The target was a PqqD family protein from Polaromonas sp.

Target sequence: MQHVSYELASPDVVGEKFQEGMFILSLKSGKYFDVGNRYVALLKAFESGISVQALKQAAEQIETGAGNQITDAVNKLDFFDLLREVPASIFEVNREVCEEIFAAGSTFHIDSHDDLLELIGADPVHAVDPDTGKIIYQTGT

Starting minibinder sequence: NRRGRLSRRERRALMRMLEDVFGALRRLARRAFEVIYRGAEGIEEEERELEEALRELRRRLERGEFGSKKELMRAGMRIVKYFMEKARRR

Predicted starting complex, target first:
Amino acid sequence: MQHVSYELASPDVVGEKFQEGMFILSLKSGKYFDVGNRYVALLKAFESGISVQALKQAAEQIETGAGNQITDAVNKLDFFDLLREVPASIFEVNREVCEEIFAAGSTFHIDSHDDLLELIGADPVHAVDPDTGKIIYQTGT
Amino acid sequence: NRRGRLSRRERRALMRMLEDVFGALRRLARRAFEVIYRGAEGIEEEERELEEALRELRRRLERGEFGSKKELMRAGMRIVKYFMEKARRR
């Protein structure tokens, strides 16, 4: 039985919210992500101290198998080493908590920007040719 | 499409989104610099250079160089990554 919650693995992993999601940066790996608002809501619930088990149980009250969506979402962030386990403080929640998470977006969406690593050393101000749209590599400017 | 003709509505939507996205990127970069530099010294220079890069990115958006929100976000993340990597090499 897990009575754990999660948080972004600060100070190595930092996240910043915008209207449609959150940017996440791992300083250790150099990997960049953006996540949709369902993830933002999930992380906010964890920040409040709600256990992963409490969310899964609430999700099953909405729809059979919805608890697996919570597990899969957590496993995806954990795969990228973005999370740290912390002690939970809230072990039961009503289904409305999970309904808010699901209503925040249509899916748990994460976009990894691994292709940004190929741009290390490029001048980002002049990285894209405005006429052709092609990436231009420059150094020292 | 990068050279594509965004409708006036689509372009206006991207411009409204710009401040929200750039704000998040600035905050992300600031937190990263604070970790890398372990204090305030040096951060002001990096922040100044970052702001110049974001200002140029805004000009490129105004010139219609981006065909989607995803392209703009990717370009902004490239800027943050560039300055983070530059800072780490010091």

All structures and binding effects described here were predicted by computation, and none was measured experimentally.

## Trial 1: R31K and M84Y

On the binder's helix 1, R31 lay against target V14, hydrogen-bonded to the G15 backbone and formed a salt bridge with E16. On helix 3, M84 touched target L25 and L27. With R31K and M84Y together, the design was a better predicted binder and became the current lead.

The pose shifted. K31 preserved the arginine's interactions and also packed against target E16, while Y84 touched only target L27. Lysine evidently supplied enough reach and charge for this site, but neither edit can be credited alone.

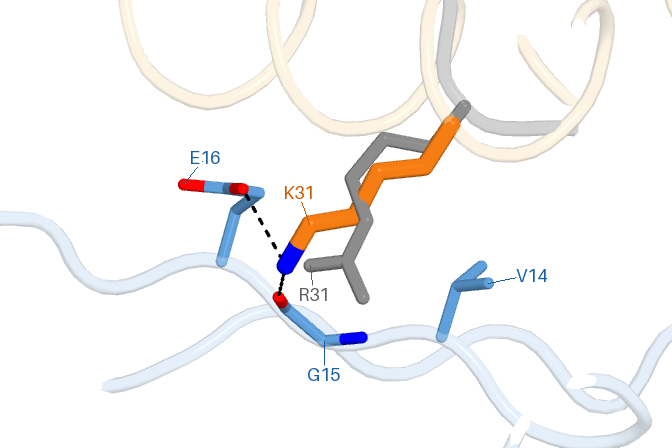
R31K beside target V14, G15 and E16, with the old side chain in gray, the new one in orange and target residues in blue. Each close-up shows one of several predicted models, with close polar atoms joined by dashes; the description keeps to bonds found in a majority of the models.

## Trial 2: L25A and L28D

Both edits replaced leucines on helix 1. Binder L25 rested on target F23, and L28 covered target V14, G15 and E16.

Predicted affinity decreased sharply, and the variant could not be placed on the target with confidence. Alanine probably left too little side chain to meet F23, while aspartate would have put a negative charge near the target's nonpolar V14 and acidic E16.

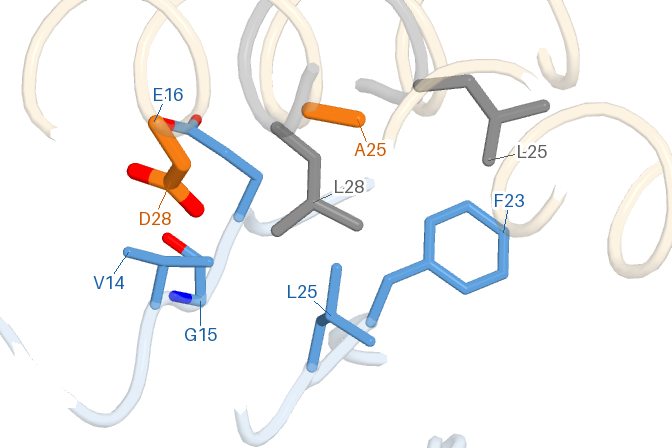
L28D and L25A overlaid on the current lead's pose, near target V14, G15, E16, F23 and L25.

## Trial 3: L28H and R74T

L28H changed the leucine over target V14, G15 and E16. R74T, on helix 3, replaced an arginine that lay against target Y32 and H113 and hydrogen-bonded to the histidine.

The variant underperformed badly in silico, and no reliable binding arrangement emerged. Histidine is flatter and more polar than leucine, and threonine lacks arginine's reach, so both helices may have lost their hold.

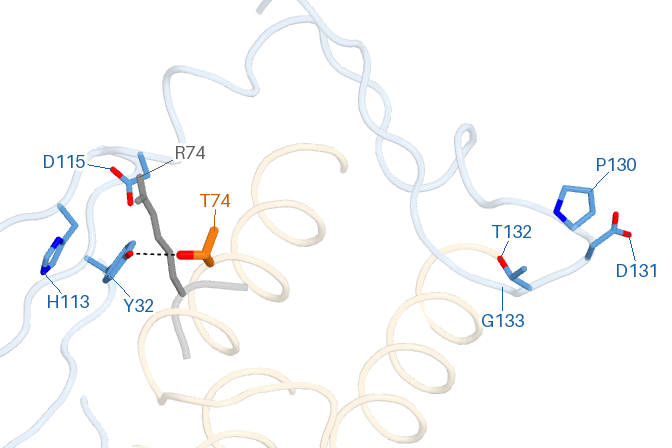
R74T with target Y32, H113, D115 and nearby residues.

## Trial 4: D20I and Y84I

Binder D20, on helix 1, touched target F18 and Q19 and hydrogen-bonded to the Q19 backbone. Y84 rested on target L27. The pair D20I and Y84I was predicted to impair binding severely.

I20 still touched both target residues, but its hydrocarbon side chain could not accept a hydrogen bond. I84 met target L25 instead of L27. Leaving a backbone group without its polar partner was a plausible cost, although the smaller residue at 84 may also have mattered.

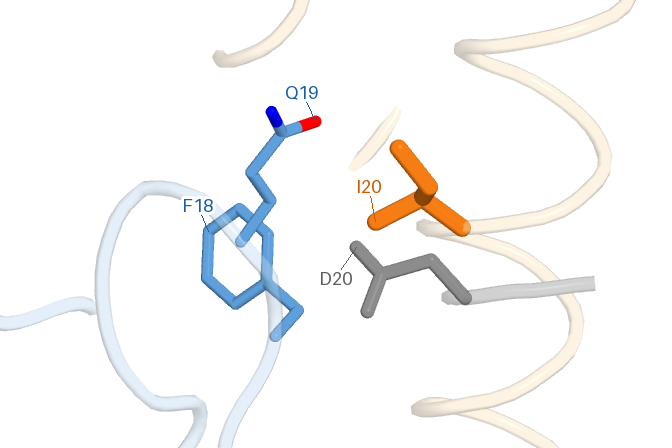
D20I next to target F18 and Q19.

## Trial 5: R27S and E71R

R27, on binder helix 1, formed a salt bridge with target E16 and a hydrogen bond to the K17 backbone. E71, on helix 3, had no lasting target contact. After R27S and E71R, the modelled interface deteriorated greatly.

In a shifted pose, S27 still touched E16 but made neither polar interaction, and R71 found no steady partner. The likelier cause was the loss of arginine 27, whose long, charged side chain could serve an acid and a backbone carbonyl at once.

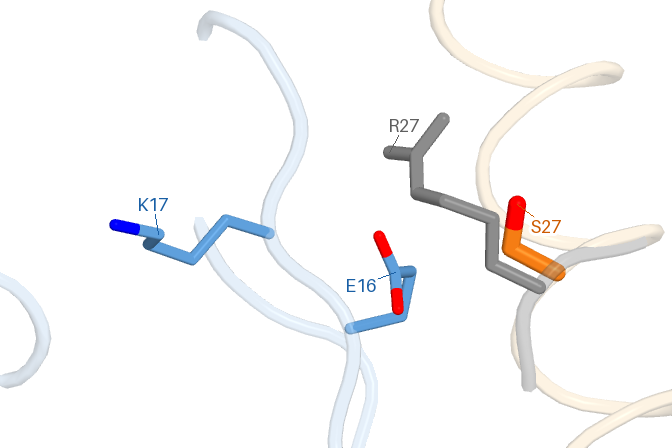
R27S beside target E16 and K17.

## Trial 6: L25S and K69Q

L25S altered the binder leucine on target F23, and K69Q altered a helix 3 lysine that formed a salt bridge with target E20.

This was a much poorer predicted binder, with no dependable pose. Serine is small and polar, an unpromising partner for a phenyl ring, and glutamine carries no charge to pair with E20. As with alanine in trial 2, shrinking position 25 may have loosened the packing around F23.

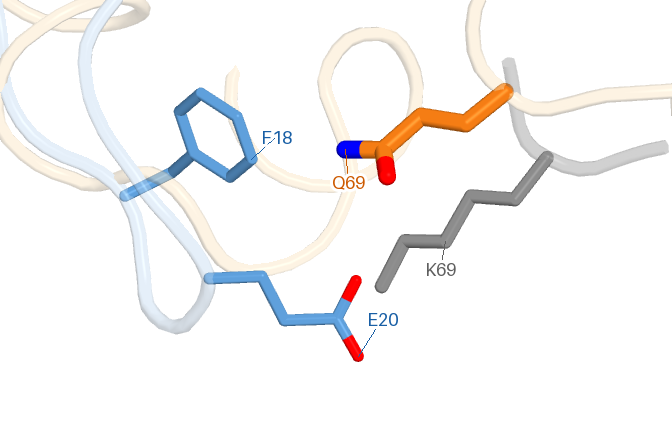
K69Q superimposed on the current lead's pose, near target F18 and E20.

## Trial 7: R60M and Y82N

Binder R60, on helix 2, touched target V125 and hydrogen-bonded to its backbone. Y82, on helix 3, lay against target P124. With R60M and Y82N, predicted affinity decreased.

The pose moved, bringing M60 to target I135 and N82 to target P130, while binder M73 lost touch with target F18. Giving up a backbone hydrogen bond and a ring stacked against proline may have weakened the grip on this target loop.

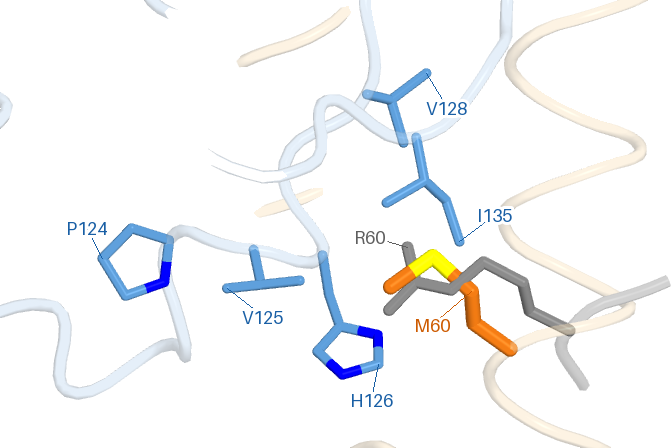
R60M with target P124, V125, H126, V128 and I135.

## Trial 8: L28F and I79V

L28F placed an aromatic ring where leucine met target V14, G15 and E16. I79V shortened a helix 3 residue that only grazed target P124 and V125.

The edits were predicted to impair binding greatly, and the binder's placement became uncertain. Because I79 was marginal to the interface, suspicion fell mainly on F28. Being hydrophobic was apparently not enough there, perhaps because a rigid ring fitted the target strand less well than leucine.

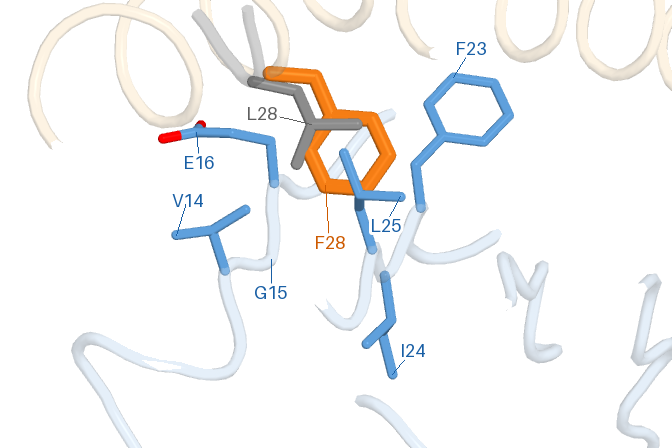
L28F laid over the current lead's pose, with target V14, G15, E16, F23, I24 and L25.

## Trial 9: K69M and R78Y

On binder helix 3, K69 paired with target E20. R78 hydrogen-bonded to target Y32, touched L119 and formed a salt bridge with D115. K69M and R78Y left predicted affinity about the same, and the current lead was kept.

M69 had no steady contact, and Y78 lay against target P124. In the shifted pose, binder V21, L28 and V35 gained contacts with target F18, L25 and P11, respectively. This nonpolar packing may have offset the lost salt bridges, and the result suggested that K69Q was the lesser problem in trial 6.

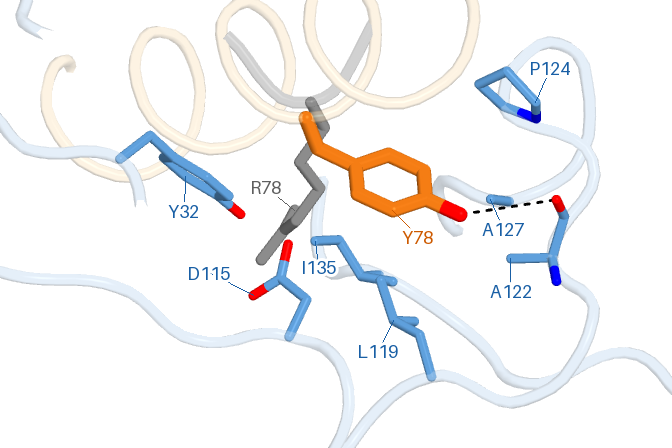
R78Y among target residues including Y32, D115, L119 and P124.

## Trial 10: R74L and M77I

Binder R74 touched target Y32 and hydrogen-bonded to H113, while M77, a helical turn away, lay across target F23 and Y32. R74L with M77I underperformed by a wide margin in silico.

Both new residues kept their predecessors' packing partners, but the pose shifted and the hydrogen bond disappeared. Leucine, like threonine earlier, probably could not replace arginine's long polar reach. Isoleucine, branched close to the backbone, may also have conformed to the aromatic rings less well than flexible methionine.

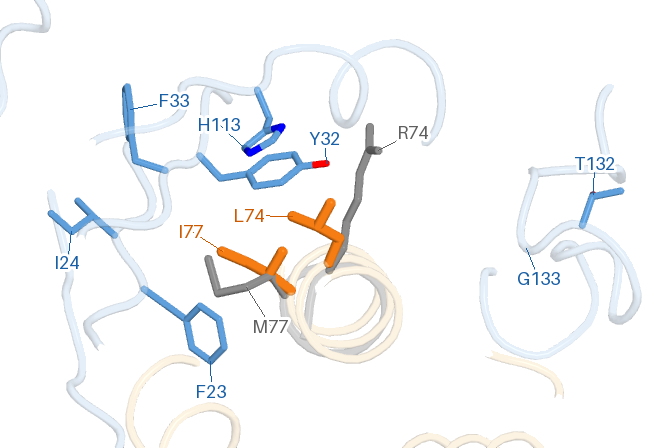
R74L and M77I near target F23, Y32 and H113.

## Trial 11: R16H and A32L

Both positions belonged to binder helix 1, where R16 had no persistent target contact and A32 just brushed target L27. With R16H and A32L, the modelled interface deteriorated markedly.

H16 remained without a partner, and L32 still only brushed L27. The pose shifted, with small gains and losses elsewhere, but the contacts did not explain so large a decline.

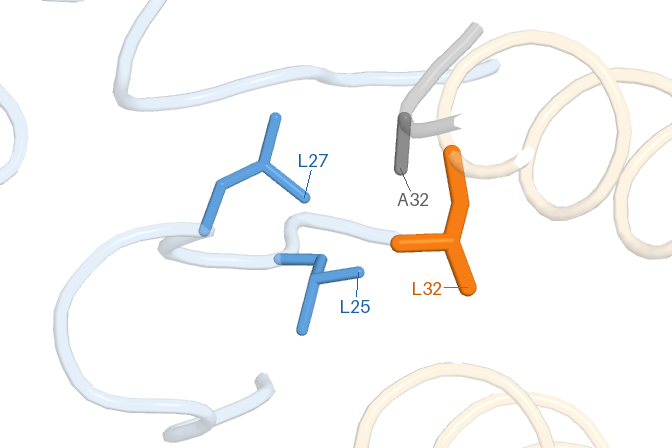
A32L beside target L25 and L27.

## Trial 12: L25G and E56Y

L25G removed the binder side chain that met target F23. E56Y changed a helix 2 glutamate in faint contact with target V125 and H126.

Predicted affinity decreased steeply, and no trustworthy pose was found. Glycine offers no side chain for packing and tends to destabilize helices. Alanine, serine and glycine at 25 had now given the same result, suggesting a need for nonpolar bulk, although each came with a second edit.

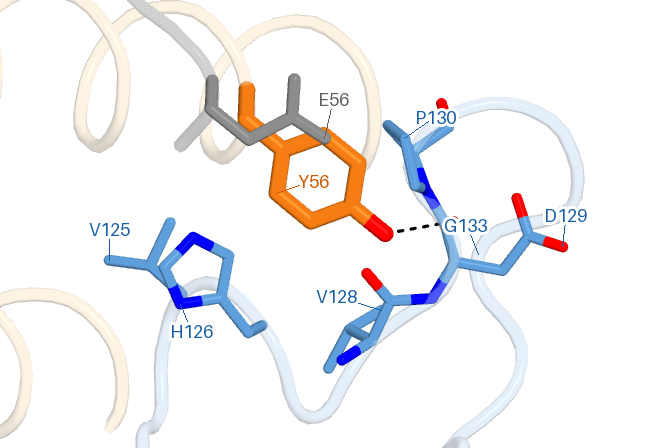
E56Y with target V125, H126 and neighboring residues.

## Trial 13: A24L and R78P

Binder A24, on helix 1, sat against target F18 and F23, while R78 engaged target Y32, L119 and D115. A24L and R78P produced a far poorer predicted binder.

The binder adopted a different pose, with L24 still on both phenylalanines and P78 against target Y137. Since tyrosine at 78 had been tolerated, losing arginine was an unlikely explanation by itself. Proline may have distorted helix 3, or leucine may have crowded a space suited to alanine.

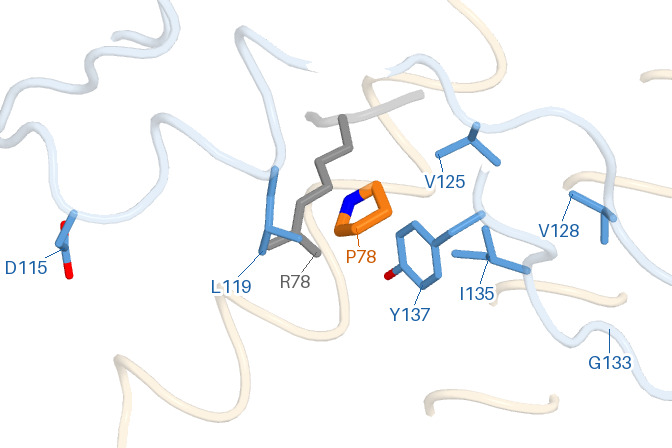
R78P with target residues including D115, L119 and Y137.

## Trial 14: L28S and K69F

L28S replaced the binder leucine on target V14, G15 and E16, and K69F replaced the lysine paired with target E20.

The combination was predicted to impair binding heavily and yielded no credible pose. The charge at 69 had seemed dispensable in trial 9, which pointed toward S28. Acidic, small polar and aromatic replacements at 28 had all accompanied large losses, consistent with a site that needed both leucine's shape and its nonpolar surface.

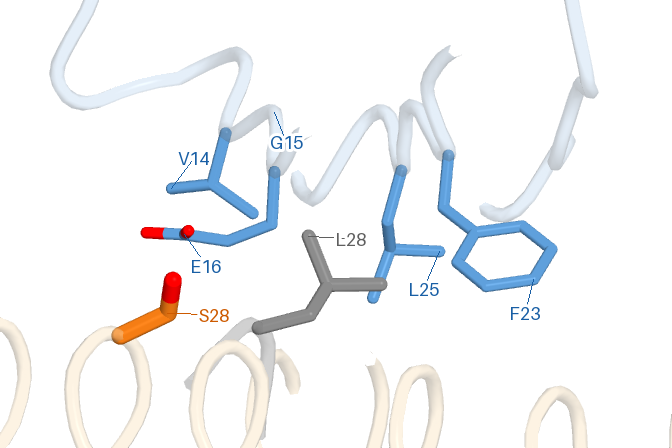
L28S overlaid on the current lead's pose, near target V14, G15, E16, F23 and L25.

## Trial 15: M73R and E85M

On binder helix 3, M73 rested against target F18 and F23, whereas E85 had no stable target contact. The variant carrying M73R and E85M outperformed the current lead in silico and took its place.

In a shifted pose, R73 kept both aromatic contacts and added salt bridges to target E20 and D34. Binder R88 also gained a hydrogen bond to the target L27 backbone, while M85 had no steady partner. Arginine probably suited this site because its hydrocarbon stem could lie on the rings while its charged tip reached the acids, though the edit was not tested alone.

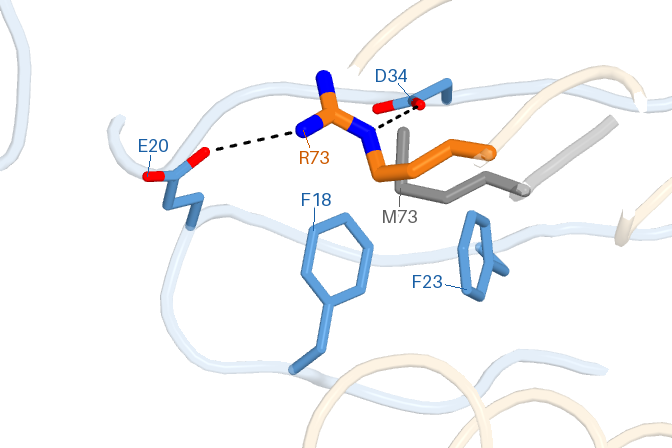
M73R among target F18, E20, F23 and D34.

## Trial 16: E56Q and K81M

In the current lead, binder E56 had no consistent target contact. K81, on helix 3, touched target G30 and Y32 and hydrogen-bonded to the G30 and D115 backbones. With E56Q and K81M, the modelled interface was essentially no better or worse, and neither edit was carried forward.

Q56 gained no partner. M81 packed against target L25, G30 and L116, and the shifted pose brought binder L28 onto target F23 and L25. Added nonpolar contact may have balanced the lost hydrogen bonds.

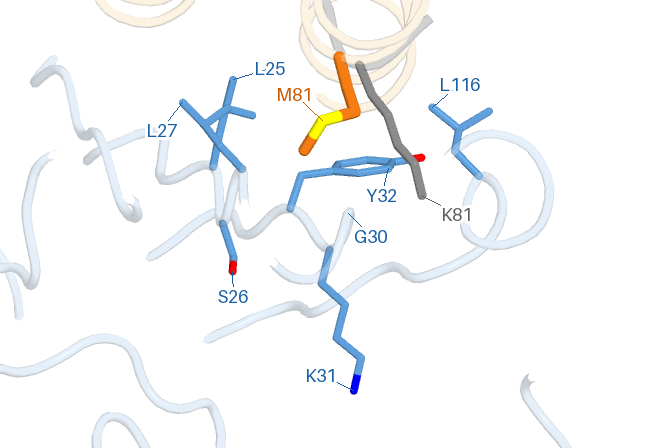
K81M with target residues including L25, G30, Y32 and L116.

## The final design

The best design overall came from trial 15 and carried R31K, M73R, M84Y and E85M. It was a far better predicted binder than the starting design, and its interface was modelled with confidence.

Final sequence: NRRGRLSRRERRALMRMLEDVFGALRRLARKAFEVIYRGAEGIEEEERELEEALRELRRRLERGEFGSKKELRRAGMRIVKYFYMKARRR

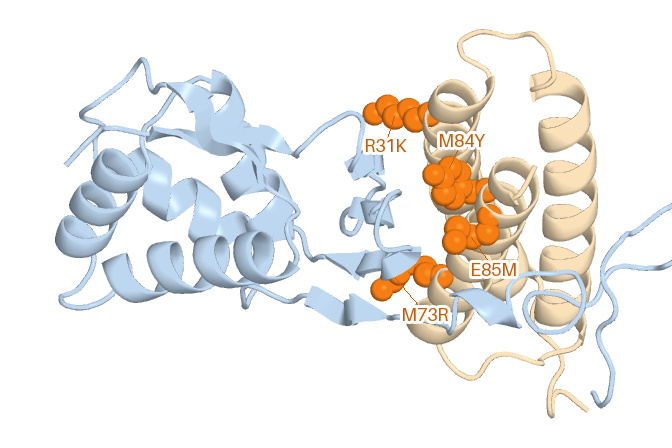
The final complex, with the target in pale blue, the binder in pale orange and side chains that differ from the start as orange spheres.

## What this target wants from a binder

The predictions favored a nonpolar center on binder helices 1 and 3. V21, A24, L25 and M77 gathered around target F23, L28 covered the strand from target V14 to E16, and Y84 met target L27.

Around this center, they favored long, positively charged side chains: binder R27 and K31 for target E16, R73 for target E20 and D34, and R74 for target Y32, H113 and D115. Binder D20 supplied a hydrogen-bond acceptor for the target Q19 backbone. Binder positions 69, 78 and 81 appeared more adaptable, accepting methionine, tyrosine and methionine, respectively, with little predicted change.

Because the edits came in pairs, the cautions for individual positions remain inferences. The predictions argued against shrinking binder L25, replacing L28, removing the polar groups at 20, 27 or 74, adding bulk at 24 or 32, putting isoleucine at 77, and introducing proline into helix 3.